Researcher: The target is tRNA threonylcarbamoyladenosine biosynthesis protein TsaE from a Bacteroidota bacterium: MVFKVVDLEQSFPLMMDYLLSQDQQKNIYLLKGDLGSGKTTFVKEFVQYLGGEGVHVDSPTFSIVNTYDFTGKIIHHFDLYRLESLEEIEDIGFMEYIDSGNTCFIEWPEKIAEFLPIERVVHIGITVSLNECREYSFS

The starting binder is this nanobody, numbered sequentially along its chain: QVQLQESGGGLVQAGGSLRLSCAVSGITFSEVNIYWYRQAPGKQRELVAIISKDGIIEYADSAKGRFTISRDNTKNTVYLQMDNLKPEDTAVYYCNAVRDRTFYWGQGTQVTVSS

Modeller: The structures and the effects of every change on the interface are computed predictions, not measurements.

Researcher: What happens with Asp54 to Asn in the binder's CDR2, together with Arg101 to Gln in CDR3?

Modeller: The pair gives a predicted gain and becomes the parent, the design that later changes build on. Asn54 only grazes target Gln10, as Asp did. Gln101, like Arg, rests against target Tyr49 and hydrogen-bonds to its backbone. Elsewhere, binder Tyr35 moves its hydrogen bond from the target's Leu14 backbone to Asp17 and loses contact with target Tyr18. Each change removes a charge, but neither can be credited separately.

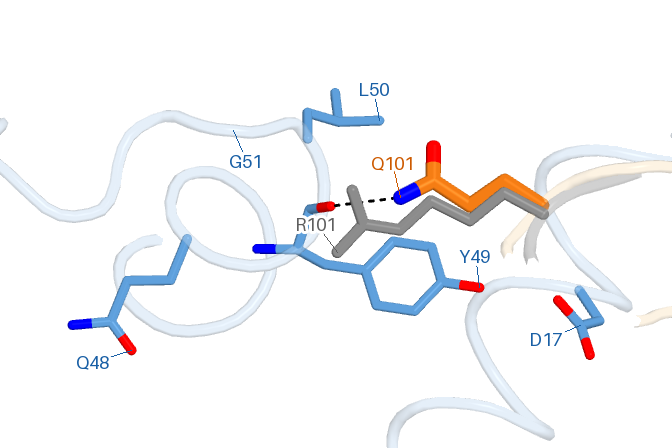
Arg101 to Gln, with the old side chain gray, the new one orange, and target residues including Asp17 and Tyr49 blue. The close-ups each come from a single predicted structure, whose polar contacts are dashed; a bond that most other predictions lack is treated as absent in the text.

Researcher: How does Val98 to His in CDR3 fare?

Modeller: It scores far below the parent, so Val stays. Val98 sits against Asp17 on a target helix, and with His the binder cannot be placed reliably. The larger ring may not fit there, though no dependable contacts are available to support that.

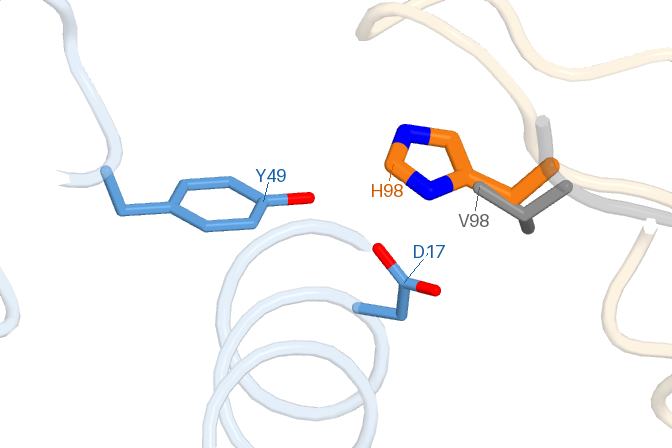
Val98 to His, with target Asp17 and Tyr49.

Researcher: And Glu58 to Phe in CDR2?

Modeller: That is predicted to stabilize the complex greatly, and the variant becomes the parent. Glu58 touched only Phe3 on a target strand, whereas Phe also reaches Ser11 and Leu14 on the target helix. An aromatic ring probably suits this largely nonpolar patch better than a carboxylate, which is costly to shield from water. Binder Tyr35 also leaves target Asp17 and recovers its bond to the Leu14 backbone, while both it and binder Tyr37 gain contact with target Tyr18.

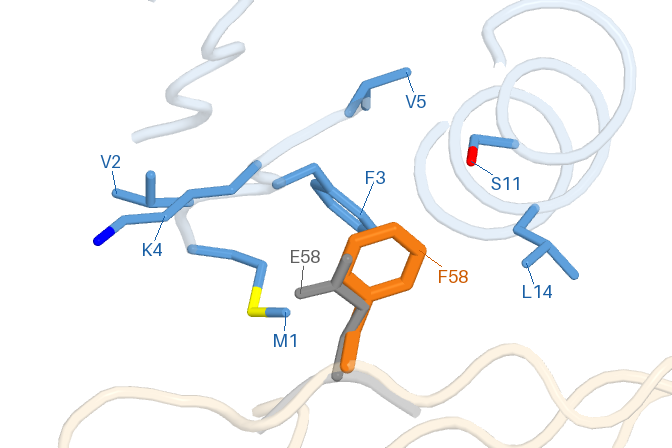
Glu58 to Phe, with target residues including Phe3, Ser11 and Leu14.

Researcher: What about Phe58 to Val with Tyr59 to Gly, both in CDR2?

Modeller: Together they bring a large predicted loss and are dropped. Val58 keeps target Phe3 but falls short of Ser11 and Leu14. Position 59 remains peripheral, brushing target Val2 instead of Met1. In the binder's framework, Ala60 picks up target Met1 and Arg45 loses its bond to the target's Ser21 backbone. Either the shorter side chain at 58 or glycine's flexibility could contribute.

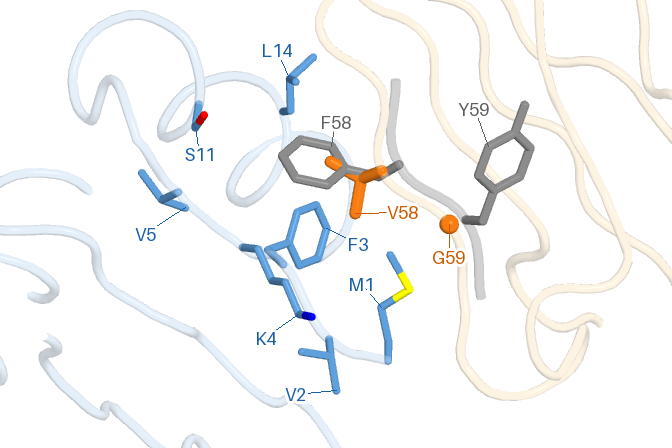
Phe58 to Val and Tyr59 to Gly, with target residues including Met1, Phe3, Ser11 and Leu14.

Researcher: What does Ser52 to Pro do in CDR2?

Modeller: It is computed to be unfavorable, so Ser remains. Pro still touches target Leu14, but binder Tyr35 and Ile56 no longer lie against that residue, and Ile56 also loses target Gln10. Proline's constrained backbone may shift the surrounding side chains away from the helix.

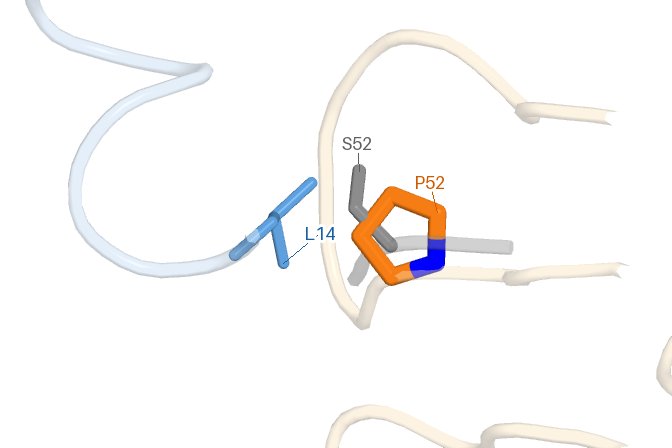
Ser52 to Pro, with target Leu14.

Researcher: How does Phe58 to Leu compare with the parent?

Modeller: It scores far lower and is not kept. Leu holds target Phe3 but loses Ser11 and Leu14, and a new contact between binder Ala60 and target Met1 does not compensate. Being hydrophobic seems insufficient here without the ring's reach from strand to helix.

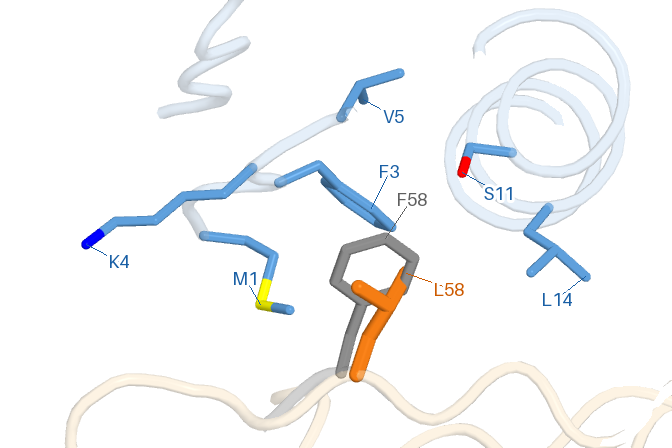
Phe58 to Leu, with target residues including Phe3, Ser11 and Leu14.

Researcher: And next door, Tyr59 to Phe?

Modeller: The predicted effect is neutral, and the parent keeps Tyr. Either ring only skims target Met1, so the hydroxyl appears to add little to the interface.

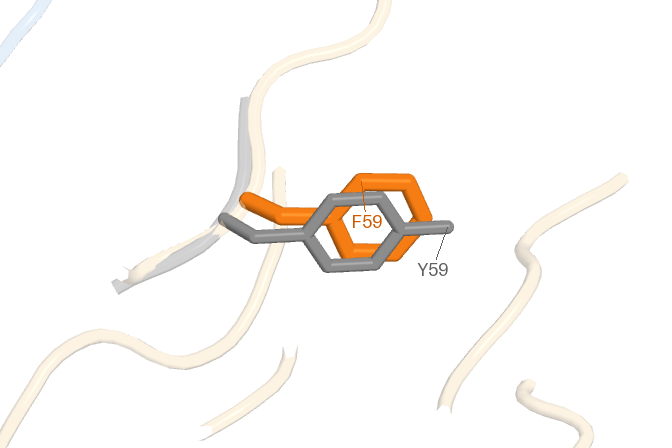
Tyr59 to Phe, with no target residue near enough to be drawn.

Researcher: What comes of Ile34 to Val in CDR1?

Modeller: It scores about level with the parent, which stays. Neither side chain makes a consistent contact with the target, which may be why trimming a carbon matters so little.

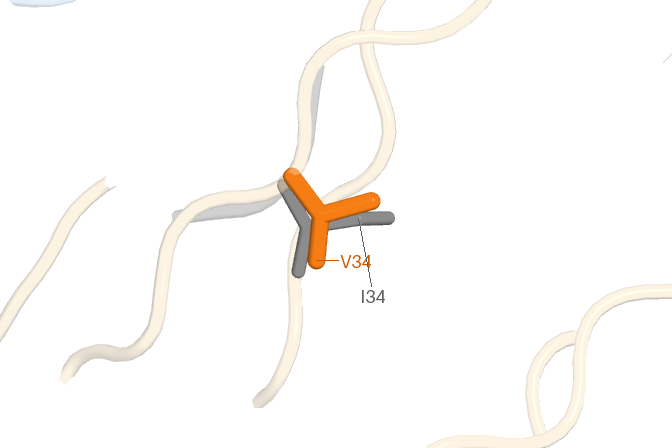
Ile34 to Val, with no target residue close enough to show.

Researcher: What about Ile50 to Tyr in CDR2?

Modeller: It is predicted to destabilize the complex severely, so Ile is retained. Ile50 lies against target Phe3, while the Tyr variant has no trustworthy bound arrangement. The bulkier ring might crowd a patch shared with binder Phe58, but that is only an inference.

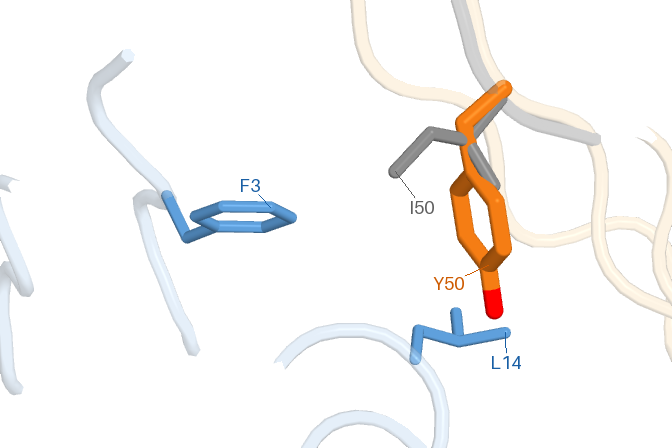
Ile50 to Tyr, overlaid on the parent's bound position, with target Phe3 and Leu14.

Researcher: How does Gln101 to Gly in CDR3 turn out?

Modeller: It gives a predicted loss, and Gln stays. Gln both leaned on target Tyr49 and hydrogen-bonded to its backbone, whereas Gly makes only glancing contact with target Asp17 and Tyr49. Removing the side chain probably releases CDR3's hold on that target loop.

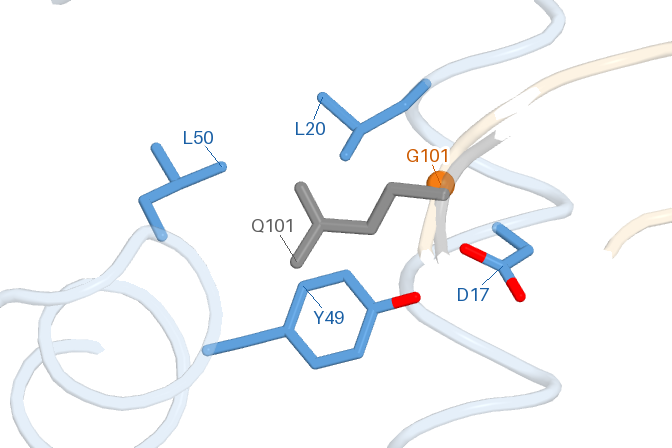
Gln101 to Gly, with target Asp17, Leu20, Tyr49 and Leu50.

Researcher: And Tyr35 to Ile in CDR1?

Modeller: That is computed to be highly unfavorable and is discarded. Tyr35 nestled against target Leu14 and Tyr18 and hydrogen-bonded to the Leu14 backbone. Ile touches only target Asp17, to which binder Asn33 now forms a hydrogen bond. This stretch of helix seems to suit tyrosine's combination of a broad ring and a polar tip, and Ile offers neither.

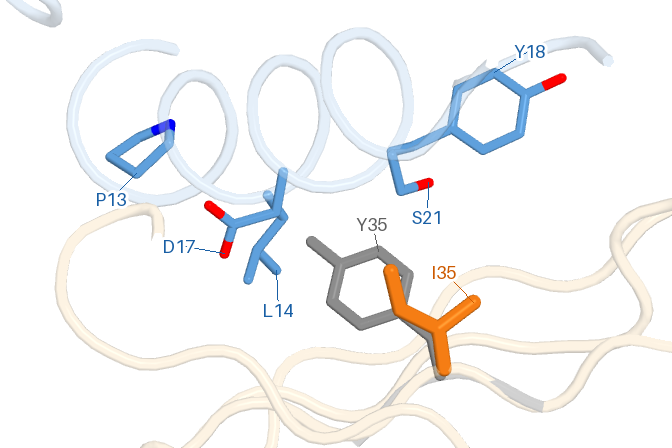
Tyr35 to Ile, with target residues including Leu14, Asp17 and Tyr18.

Researcher: What if Ile50 to Thr and Phe58 to Ile come together in CDR2?

Modeller: The variant scores far below the parent, and neither change is kept. Both original residues met target Phe3, with Phe58 extending to target Ser11 and Leu14. The new complex is too uncertain for its contacts to be read. Reduced nonpolar cover over Phe3 is a plausible cause, but this variant cannot separate the two changes.

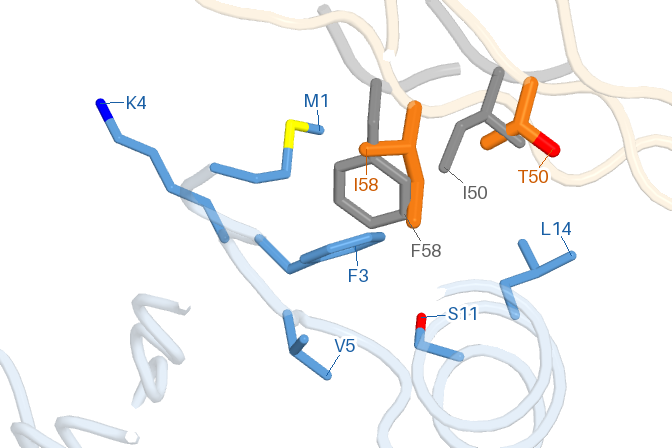
Ile50 to Thr and Phe58 to Ile, with target residues including Phe3, Ser11 and Leu14.

Researcher: What does Phe103 to His do in CDR3?

Modeller: It yields a predicted gain and becomes the parent. Phe touched target Asp17, Leu20 and Ser21, while His keeps only Asp17. A smaller, polar ring may be a better neighbor for that carboxylate, but no new hydrogen bond appears, and the contacts alone do not explain the gain.

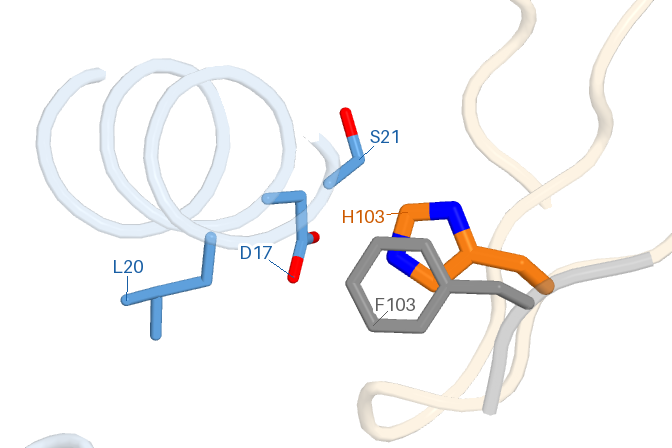
Phe103 to His, with target Asp17, Leu20 and Ser21.

Researcher: And Phe58 to Ile on its own?

Modeller: The predicted loss is large, so Phe stays. Like Val and Leu, Ile retains target Phe3 and gives up Ser11 and Leu14. That shared pattern suggests that branched aliphatic side chains cannot span the patch as the flat ring does.

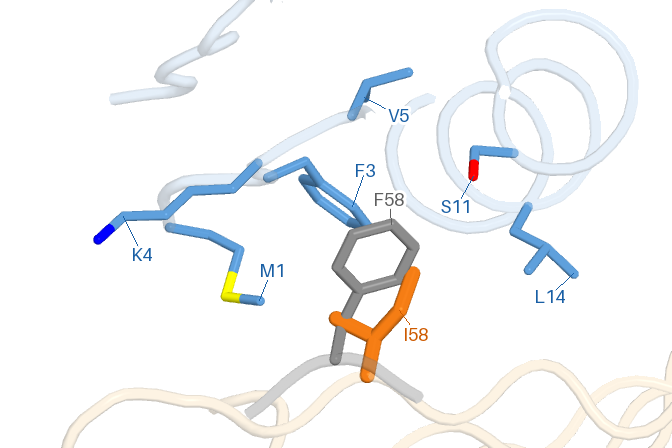
Phe58 to Ile, with target residues including Phe3, Ser11 and Leu14.

Researcher: How about Ile56 to Tyr in CDR2?

Modeller: It is predicted to destabilize the complex strongly and is dropped. Ile56 fitted against target Gln10 and Leu14, but Tyr meets only Gln10. The longer ring may be unable to tuck against Leu14 as the compact Ile does.

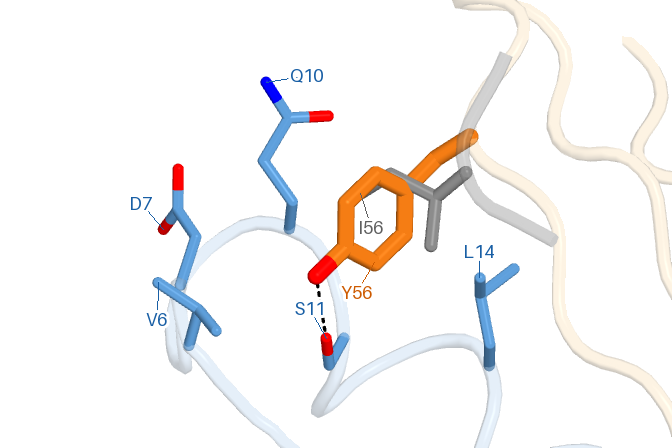
Ile56 to Tyr, with target residues including Gln10, Ser11 and Leu14.

Researcher: What follows from Gln101 to Val in CDR3?

Modeller: It scores far below the parent, which keeps Gln. Val still touches target Tyr49, but its side chain cannot bond to the backbone there. Binder Tyr35 also trades target Tyr18 for contact and a hydrogen bond with Asp17, and binder Ile50 gains target Leu14. Losing the Tyr49 bond probably hurts both Val and Gly, though that alone does not explain why Val's loss is larger.

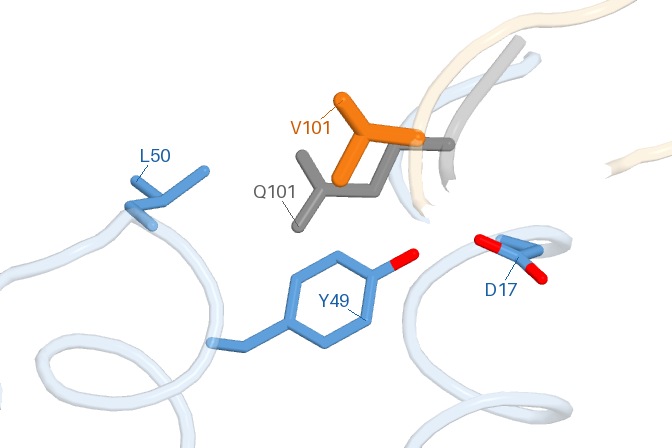
Gln101 to Val, with target Asp17, Tyr49 and Leu50.

Researcher: What does Tyr59 to Phe do now that the parent carries His103?

Modeller: Again there is essentially no computed difference, and Tyr stays. Both rings sit at the edge of the interface, just brushing target Met1 and Val2.

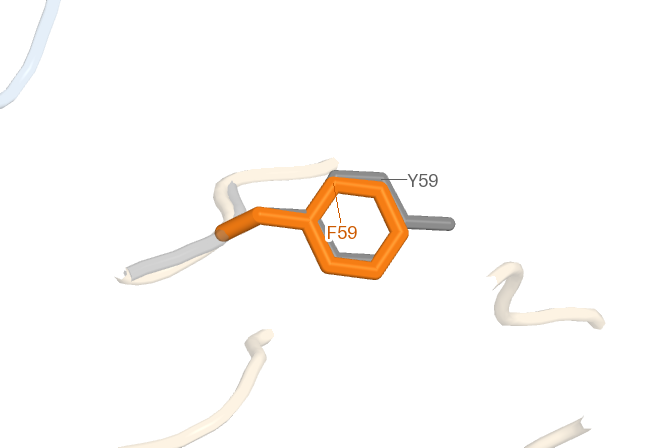
Tyr59 to Phe, with no target residue within drawing distance.

Researcher: And Asn33 to Trp in CDR1, with Gln101 to Arg in CDR3?

Modeller: The pair is computed to be very unfavorable and is not adopted. In the parent, Asn33 touches target Leu14 and Gln101 holds target Tyr49, but the variant has no reliable placement. Arg101 made the Tyr49 bond in the starting design, so the bulky Trp is the likelier cause, although no variant isolates it.

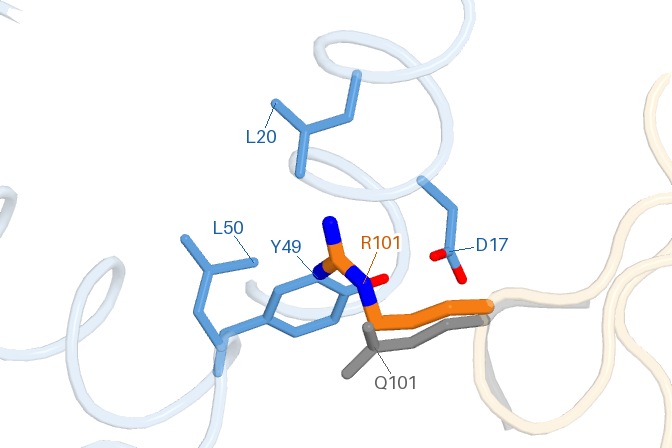
Gln101 to Arg, overlaid on the parent's bound position, with target Asp17, Leu20, Tyr49 and Leu50.

Researcher: Which design is best overall?

Modeller: The one carrying Asp54 to Asn, Glu58 to Phe, Arg101 to Gln and Phe103 to His: QVQLQESGGGLVQAGGSLRLSCAVSGITFSEVNIYWYRQAPGKQRELVAIISKNGIIFYADSAKGRFTISRDNTKNTVYLQMDNLKPEDTAVYYCNAVRDQTHYWGQGTQVTVSS

It scores far above the start, with a confidently predicted interface in which binder Asn54 now hydrogen-bonds to target Gln10.

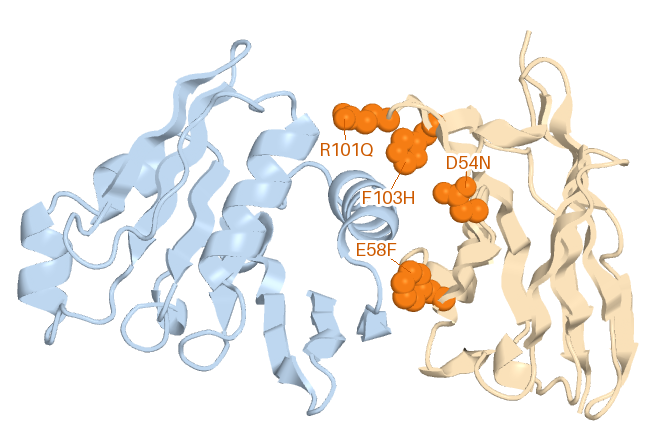
The whole final complex, with the target pale blue, the binder pale orange and the side chains that differ from the start as orange spheres.

Researcher: So what does this target want from a binder?

Modeller: The predictions favor well-fitted nonpolar cover over target Phe3 and Leu14. On the binder, that means an aromatic Phe58 bridging strand and helix, supported by compact Ile50 and Ile56. They also favor side chains that lie against the target while hydrogen-bonding to its backbone, as Tyr35 does at target Leu14 and Gln101 at target Tyr49. Beside target Asp17, they prefer a small Val at binder position 98 and a polar His at 103.

The framework contributes too, with binder Tyr37 and Arg45 bonding to target Ser21 and binder Leu47 covering target Met1 and Tyr18, though no variant changes these residues. Conservative changes at binder positions 34 and 59 make little predicted difference.

The predictions argue against branched aliphatic residues at 58, Tyr at 50 or 56, His at 98, Pro at 52, and replacements at 35 or 101 that give up the hydrogen bonds to the target's backbone.